Scientist: The target is a bacterial DUF2442 domain-containing protein: MLLEVKSAKYDKKYRIALCFNDGYEAMIDLENILMNESRSVFQPLRSQEYFKTFSVKFNTICWDNEADFAPEFLYDLAKNSSLRR

The starting nanobody, numbered sequentially along its chain, is: QVQLVESGGGLVQAGGSLRLSCAASGITFSNSWMAWYRQDPGKQRALVARIFTSGIITYDDSVKGRFTISRDNAKNTVHLQMNSLKPEDTAVYYCNAFLLDTNEDYWGQGTQVTVSS

This is the structural model for those sequences.
Amino acid sequence: MLLEVKSAKYDKKYRIALCFNDGYEAMIDLENILMNESRSVFQPLRSQEYFKTFSVKFNTICWDNEADFAPEFLYDLAKNSSLRR
Amino acid sequence: QVQLVESGGGLVQAGGSLRLSCAASGITFSNSWMAWYRQDPGKQRALVARIFTSGIITYDDSVKGRFTISRDNAKNTVHLQMNSLKPEDTAVYYCNAFLLDTNEDYWGQGTQVTVSS
Repeated sequence: MLLEVKSAKYDKKYRIALCFNDGYEAMIDLENILMNESRSVFQPLRSQEYFKTFSVKFNTICWDNEADFAPEFLYDLAKNSSLRR
Repeated sequence: QVQLVESGGGLVQAGGSLRLSCAASGITFSNSWMAWYRQDPGKQRALVARIFTSGIITYDDSVKGRFTISRDNAKNTVHLQMNSLKPEDTAVYYCNAFLLDTNEDYWGQGTQVTVSS
């Protein structure tokens, strides 16, 4: 099954609540990813006002400047950083 | 038509407790993320607690251990149990529903919580 982001809601700072097409729900935090990312397309996302303008398109979260994240990346981030132990 | 009706706000002394309730109608409640937000004068609404459809819960760090969010899908209600209240908890609290089918937000009219020292 190909992973897809079904729903997403901005919470605060760089945190986004996600629901995937397999029903998995999680809060992710992209702060560390964005602060360590050097690629130019991601630099505007460091602004929280721009970051929160994402939308769900093409089965993932996307910004108007064409920045996006692979659903598999988001899923792995959620699984590794939140409720695991 | 979507309606979210908050209740349970009021004036309480520091160290006291309040229980906020939100009754929802006109939405597919079981397929909605439910949350409580607060708003301070001159500021944007801020997430206090969210409960996902799966029952997973997230809290703002300032309220962890003191506040508990819960939902009752049979009654279409969400609650916020607020314990060990502090004066800095004073704010207008809003019930929020985020519908997973439409990615749309709905908001209640808000309930005032005032914590006196």

Colleague: All structures and effects on binding here come from computation rather than measurement.

Scientist: The first mutant changes F to H at position 98, in the binder's CDR3, where the phenyl ring rests against the target's K9. What happens?

Colleague: The substitution is predicted to be tolerated, with no real change, so we keep the starting design. H98 still meets K9 and adds a hydrogen bond to target S7, while binder D101 gains a salt bridge to target K6. Another flat ring apparently serves about equally well.

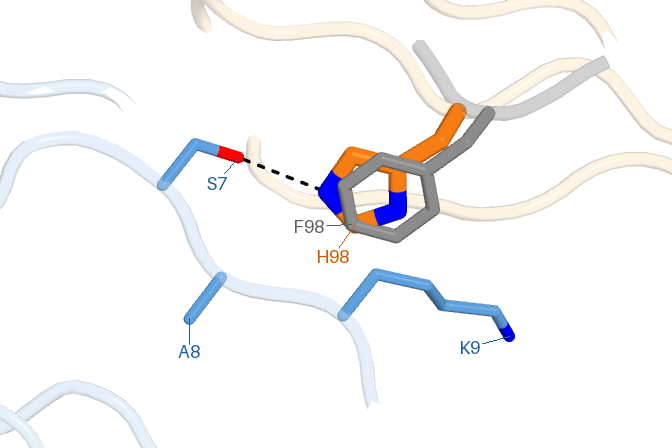
F to H at position 98 near target S7, A8 and K9, with the old side chain gray, the new one orange and target residues blue. The close-ups each come from a single predicted structure, whose polar contacts are dashed; the text counts only contacts that most of the models share.

Scientist: D105 in CDR3 forms a salt bridge with target K9. What about D to Y at position 105?

Colleague: That is predicted to be damaging. Tyrosine only grazes K9, and the likely cost is the loss of a negative charge opposite the lysine.

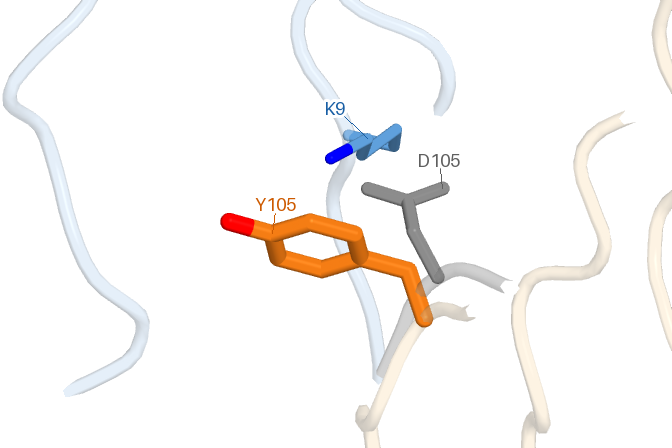
D to Y at position 105, beside target K9.

Scientist: L100, also in CDR3, just brushes target S7, C19 and E25. How does L to Y at position 100 fare?

Colleague: It comes out as damaging in the prediction. Y100 lies against target K6 and C19 and makes a backbone hydrogen bond to S7, but binder N103 loses its hold on S7. The bulky ring may force the loop into a poorer arrangement.

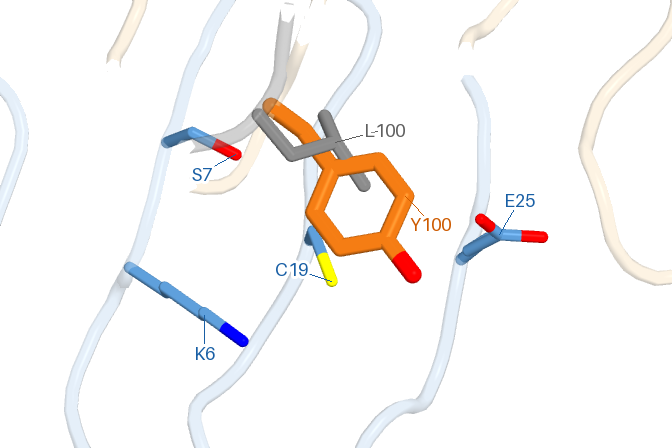
L to Y at position 100, with target K6, S7, C19 and E25.

Scientist: In CDR2, R50 sits against target A17. Suppose we change R to S at position 50?

Colleague: Serine is predicted to be tolerated, without gain, so R50 stays. S50 has no lasting target contact, and binder L47 and T58 lose their packing, but binder Y37 and N96 now hydrogen-bond to target K9. These changes may roughly cancel.

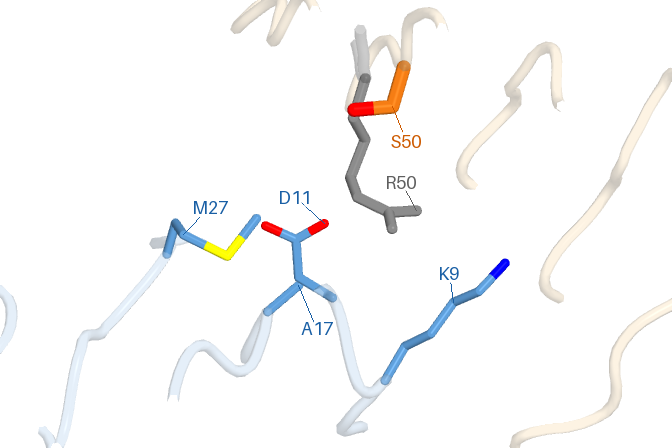
R to S at position 50, with target K9, D11, A17 and M27.

Scientist: W33 in CDR1 covers target K9, A17, L18 and C19 and hydrogen-bonds to E25. What does W to H at position 33 do?

Colleague: It is predicted to be severely damaging. The mutant cannot be placed reliably on the target, so its contacts are unknown. Histidine can donate a hydrogen bond, but is probably too small and polar to cover these strands as the indole does.

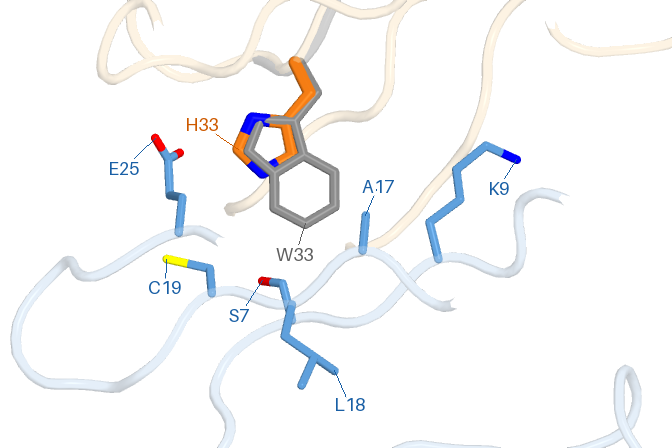
W to H at position 33, laid onto the earlier design's pose, with target S7, K9, A17, L18, C19 and E25.

Scientist: Back to the binder's L100 and its light contact with target S7, C19 and E25. What about L to V at position 100?

Colleague: The prediction is that valine is tolerated, with little effect, and it is not adopted. Its backbone hydrogen-bonds to S7, and binder D101 pairs with target K6. Tyrosine gives both contacts too, so valine's smaller size seems the likelier reason they fare differently.

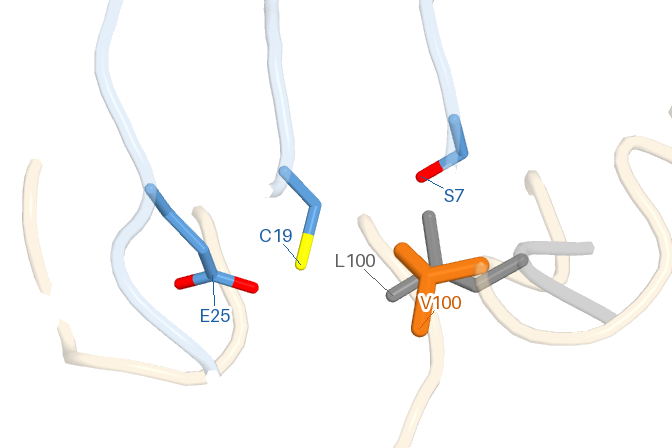
L to V at position 100, near target S7, C19 and E25.

Scientist: N103 in CDR3 touches target S7 and hydrogen-bonds to it. What follows from N to G at position 103?

Colleague: This is predicted to be tolerated, leaving the starting design in place. Glycine makes no steady contact and nothing new compensates, which suggests the asparagine's hydrogen bond contributes little.

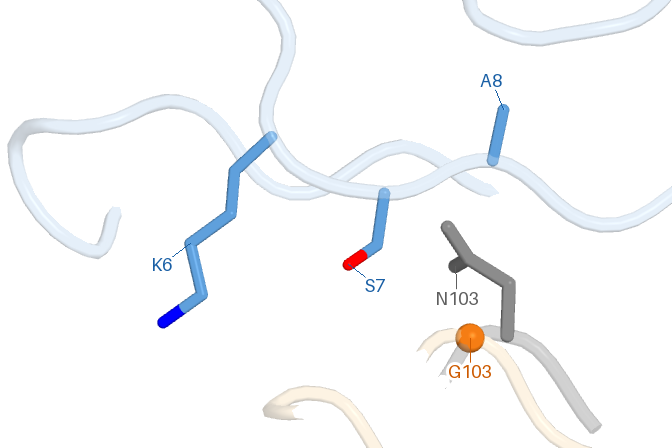
N to G at position 103, near target K6, S7 and A8.

Scientist: F52 in CDR2 leans on target A17 and E25. And F to W at position 52?

Colleague: Tolerated, by prediction, but no improvement, so F52 remains. The larger ring also reaches target A26 and M27, while binder T58 loses its packing against M27 and binder L47 against target D11. It seems to trade one set of contacts for another.

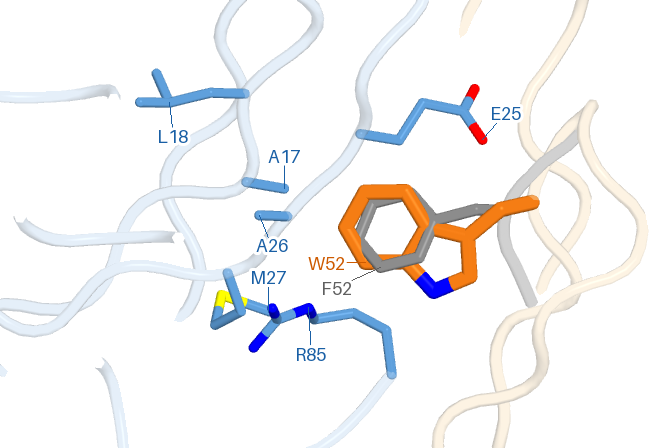
F to W at position 52, with target A17, E25, A26 and M27.

Scientist: T58 in CDR2 rests against target M27. How about T to S at position 58?

Colleague: That is predicted to be advantageous, and this mutant becomes the best design so far. S58 only skims target D11 and M27, so its contacts do not explain the gain. Removing the methyl group might let neighbouring residues settle better.

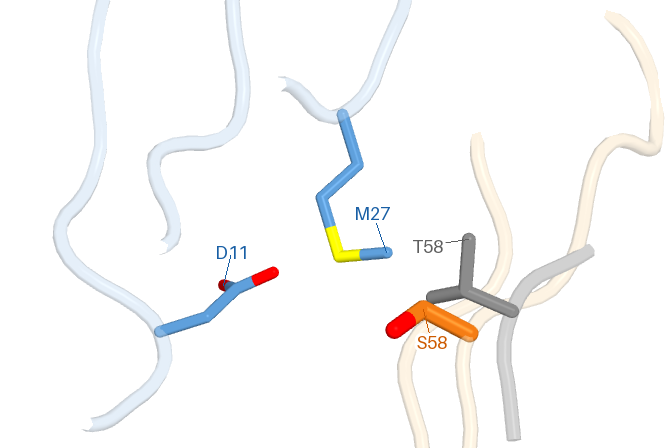
T to S at position 58, beside target D11 and M27.

Scientist: With S58 in place, binder F52 touches target A17, E25, A26 and M27. What does F to Y at position 52 bring?

Colleague: A strongly damaging effect is predicted. Y52 retains only A17 and E25. Binder L47 and R50 lose their packing and salt bridge with target D11, and binder Q44 its hydrogen bond to target K52. Since the larger tryptophan is tolerated in the starting design, the trouble may be the hydroxyl's placement more than bulk.

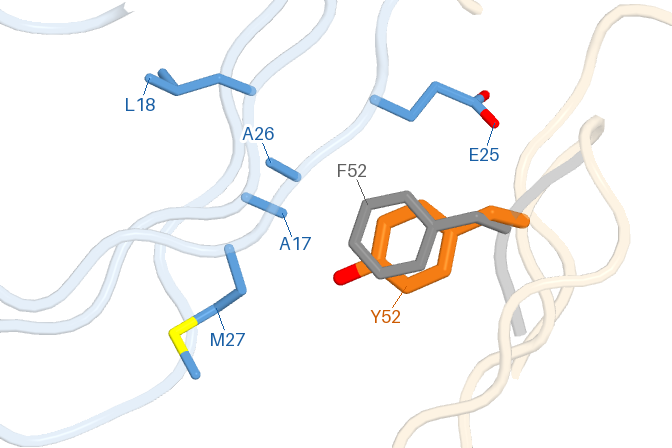
F to Y at position 52, with target A17, L18, E25, A26 and M27.

Scientist: Binder W33 still spans target K9, A17, L18 and C19 and bonds to E25. What about W to I at position 33?

Colleague: Isoleucine is predicted to be severely damaging, and no trustworthy bound arrangement emerges. Taken with histidine, this suggests that neither a hydrophobic group nor a small ring with a donor suffices. Tryptophan offers a broad face and a donor together.

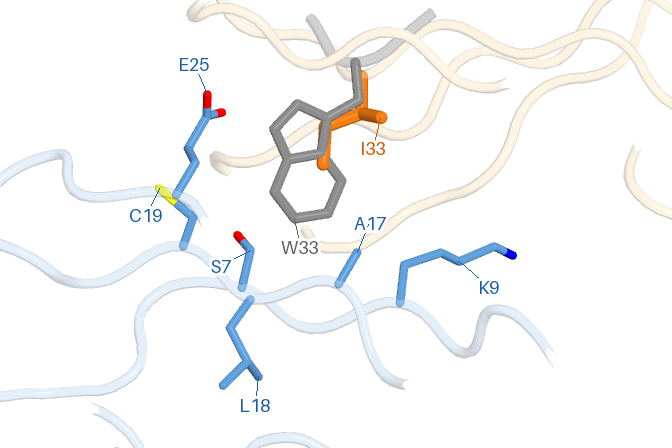
W to I at position 33, with target S7, K9, A17, L18, C19 and E25.

Scientist: In the best design so far, L100 sits against target C19. How does L to F at position 100 turn out?

Colleague: Highly damaging, according to the prediction. F100 adds contact with target K6 and a backbone hydrogen bond to S7, while binder N103 loses its bond to the K6 backbone. Both aromatic substitutions here disturb N103 and may crowd the loop, though the contacts hardly account for so large a drop.

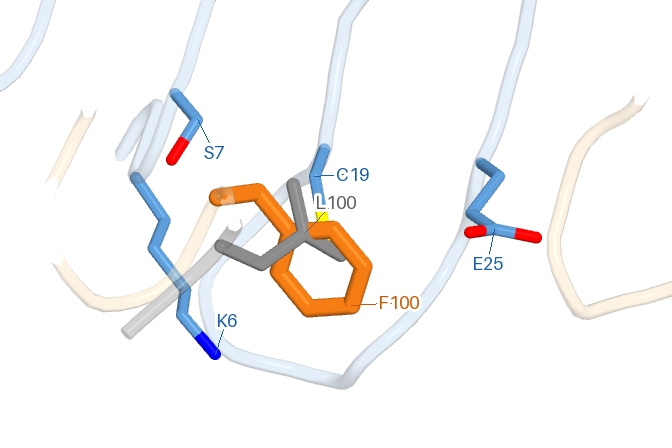
L to F at position 100, with target K6, S7, C19 and E25.

Scientist: I57 in CDR2 has no consistent contact with the target. What if we change I to P at position 57?

Colleague: Proline is predicted to be tolerated, with no benefit, so I57 is retained. P57 also stays off the target. Binder S54 loses a hydrogen bond to target E25, while binder R50 and L100 gain contacts with target K9 and S7. The backbone can apparently accommodate proline's rigidity.

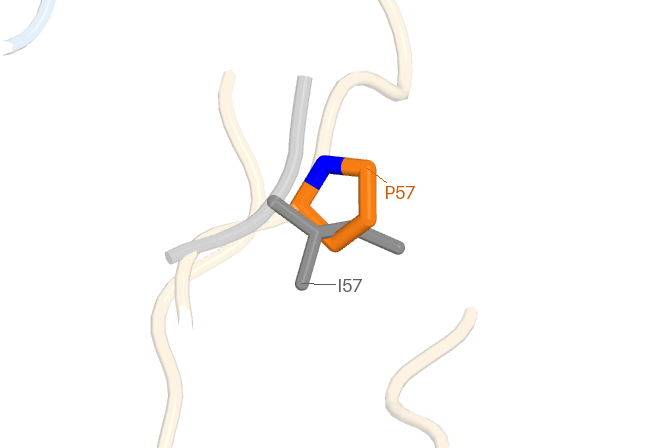
I to P at position 57, with no target residue near enough to be drawn.

Scientist: Take binder F52 again, lying across target A17, E25, A26 and M27. What about F to L at position 52?

Colleague: This substitution is predicted to be advantageous, and L52 joins S58 in the best design so far. Leucine contacts just E25 and M27, but binder W33 gains packing against target A8 and E25, and binder R50 hydrogen-bonds to the backbone of target Y10. A smaller hydrophobic neighbour probably lets the tryptophan seat more fully.

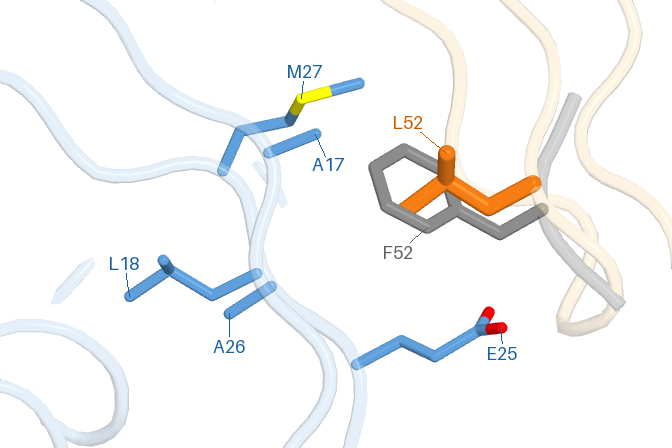
F to L at position 52, with target A17, L18, E25, A26 and M27.

Scientist: Given that binder L52 touches target E25 and M27, what does L to G at position 52 do?

Colleague: Glycine is predicted to be damaging. It scarcely reaches E25, and binder W33 loses its packing against target S7 and A8. Some side chain seems necessary to fill this space and support the tryptophan.

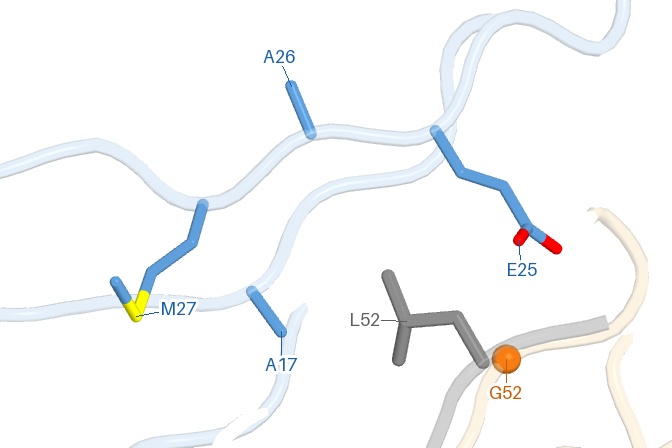
L to G at position 52, near target A17, E25, A26 and M27.

Scientist: Binder D105 still pairs with target K9. How about D to E at position 105?

Colleague: The longer acid is predicted to be tolerated, about level with aspartate, which we keep. The salt bridge survives, although binder L52 and I56 lose their packing against target M27. Set beside the tyrosine mutant, this suggests charge matters more than exact length.

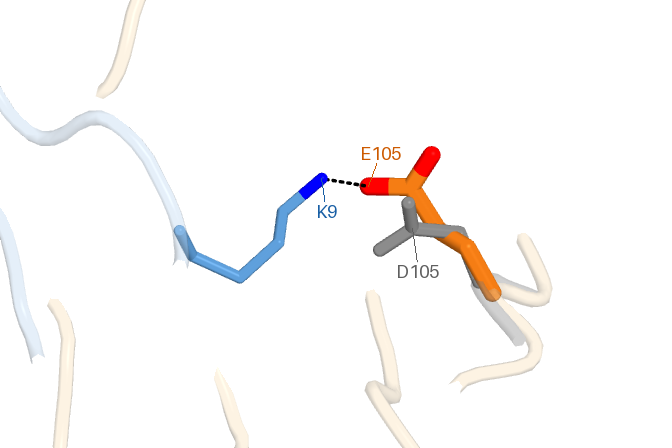
D to E at position 105, beside target K9.

Scientist: Binder F98 now lies against target S7 and K9. What happens with F to Q at position 98?

Colleague: The predicted effect is damaging. Q98 keeps K9 but not S7, and binder Y59 loses its backbone hydrogen bond to target R15. Histidine is also polar yet tolerated in the starting design, so the missing flat ring is the more plausible cause.

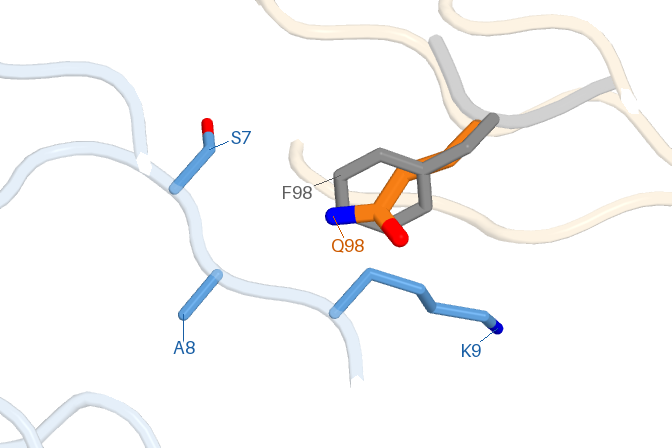
F to Q at position 98, near target S7, A8 and K9.

Scientist: And L to I at position 52, where the binder's leucine meets target E25 and M27?

Colleague: It is predicted to be damaging, so L52 stays. I52 holds only E25, binder W33 loses packing against target S7 and A8, and binder S54 loses a hydrogen bond to E25. Isoleucine matches leucine in size but branches nearer the backbone, which probably spoils the fit.

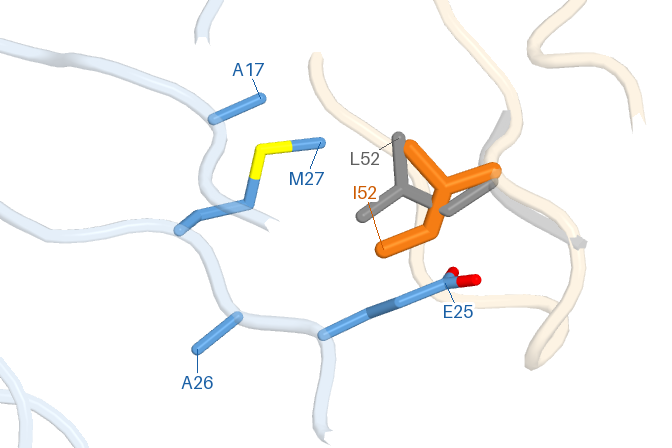
L to I at position 52, near target A17, E25, A26 and M27.

Scientist: Which design is best overall?

Colleague: The one carrying T to S at position 58 and F to L at position 52. It is predicted to bind far better than the starting nanobody, with a confidently modelled interface. Its sequence is: QVQLVESGGGLVQAGGSLRLSCAASGITFSNSWMAWYRQDPGKQRALVARILTSGIISYDDSVKGRFTISRDNAKNTVHLQMNSLKPEDTAVYYCNAFLLDTNEDYWGQGTQVTVSS

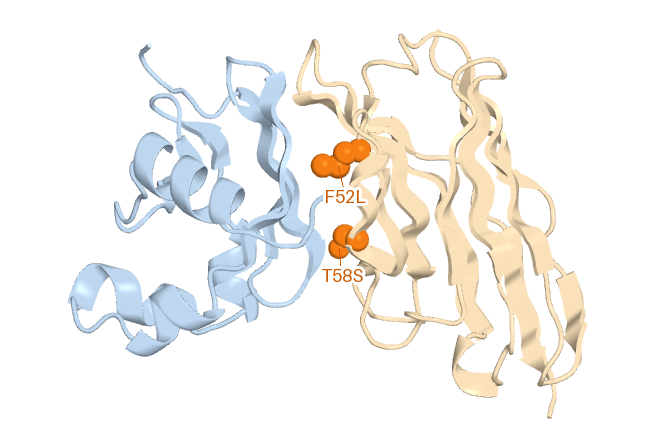
The whole final complex, with the target pale blue, the binder pale orange and the substituted side chains, L52 and S58, as orange spheres.

Scientist: So what does this target want from a binder?

Colleague: The predictions favor tryptophan at binder position 33, spread over the target strands from S7 to K9 and A17 to C19. It hydrogen-bonds to target E25, as do the binder's small hydroxyl-bearing T53 and S54. Nearby, leucine is the preferred residue tried at 52, against target E25 and M27. Serine is preferred at 58, where in the final design it touches M27 and hydrogen-bonds to target D11.

Target K9 appears to want a flat ring at binder position 98 and an acid at 105. Binder R50, D60 and D61 form modelled salt bridges with target D11, K12 and K13, respectively, though R50 is replaceable in the starting design and the other two are untested.

The predictions argue against replacing binder W33, against tyrosine, glycine or isoleucine at 52, and against glutamine at 98, phenylalanine or tyrosine at 100, and tyrosine at 105. Positions 57 and 103 look more forgiving. Added contacts alone do not signal improvement, and both predicted gains come from modestly smaller CDR2 side chains.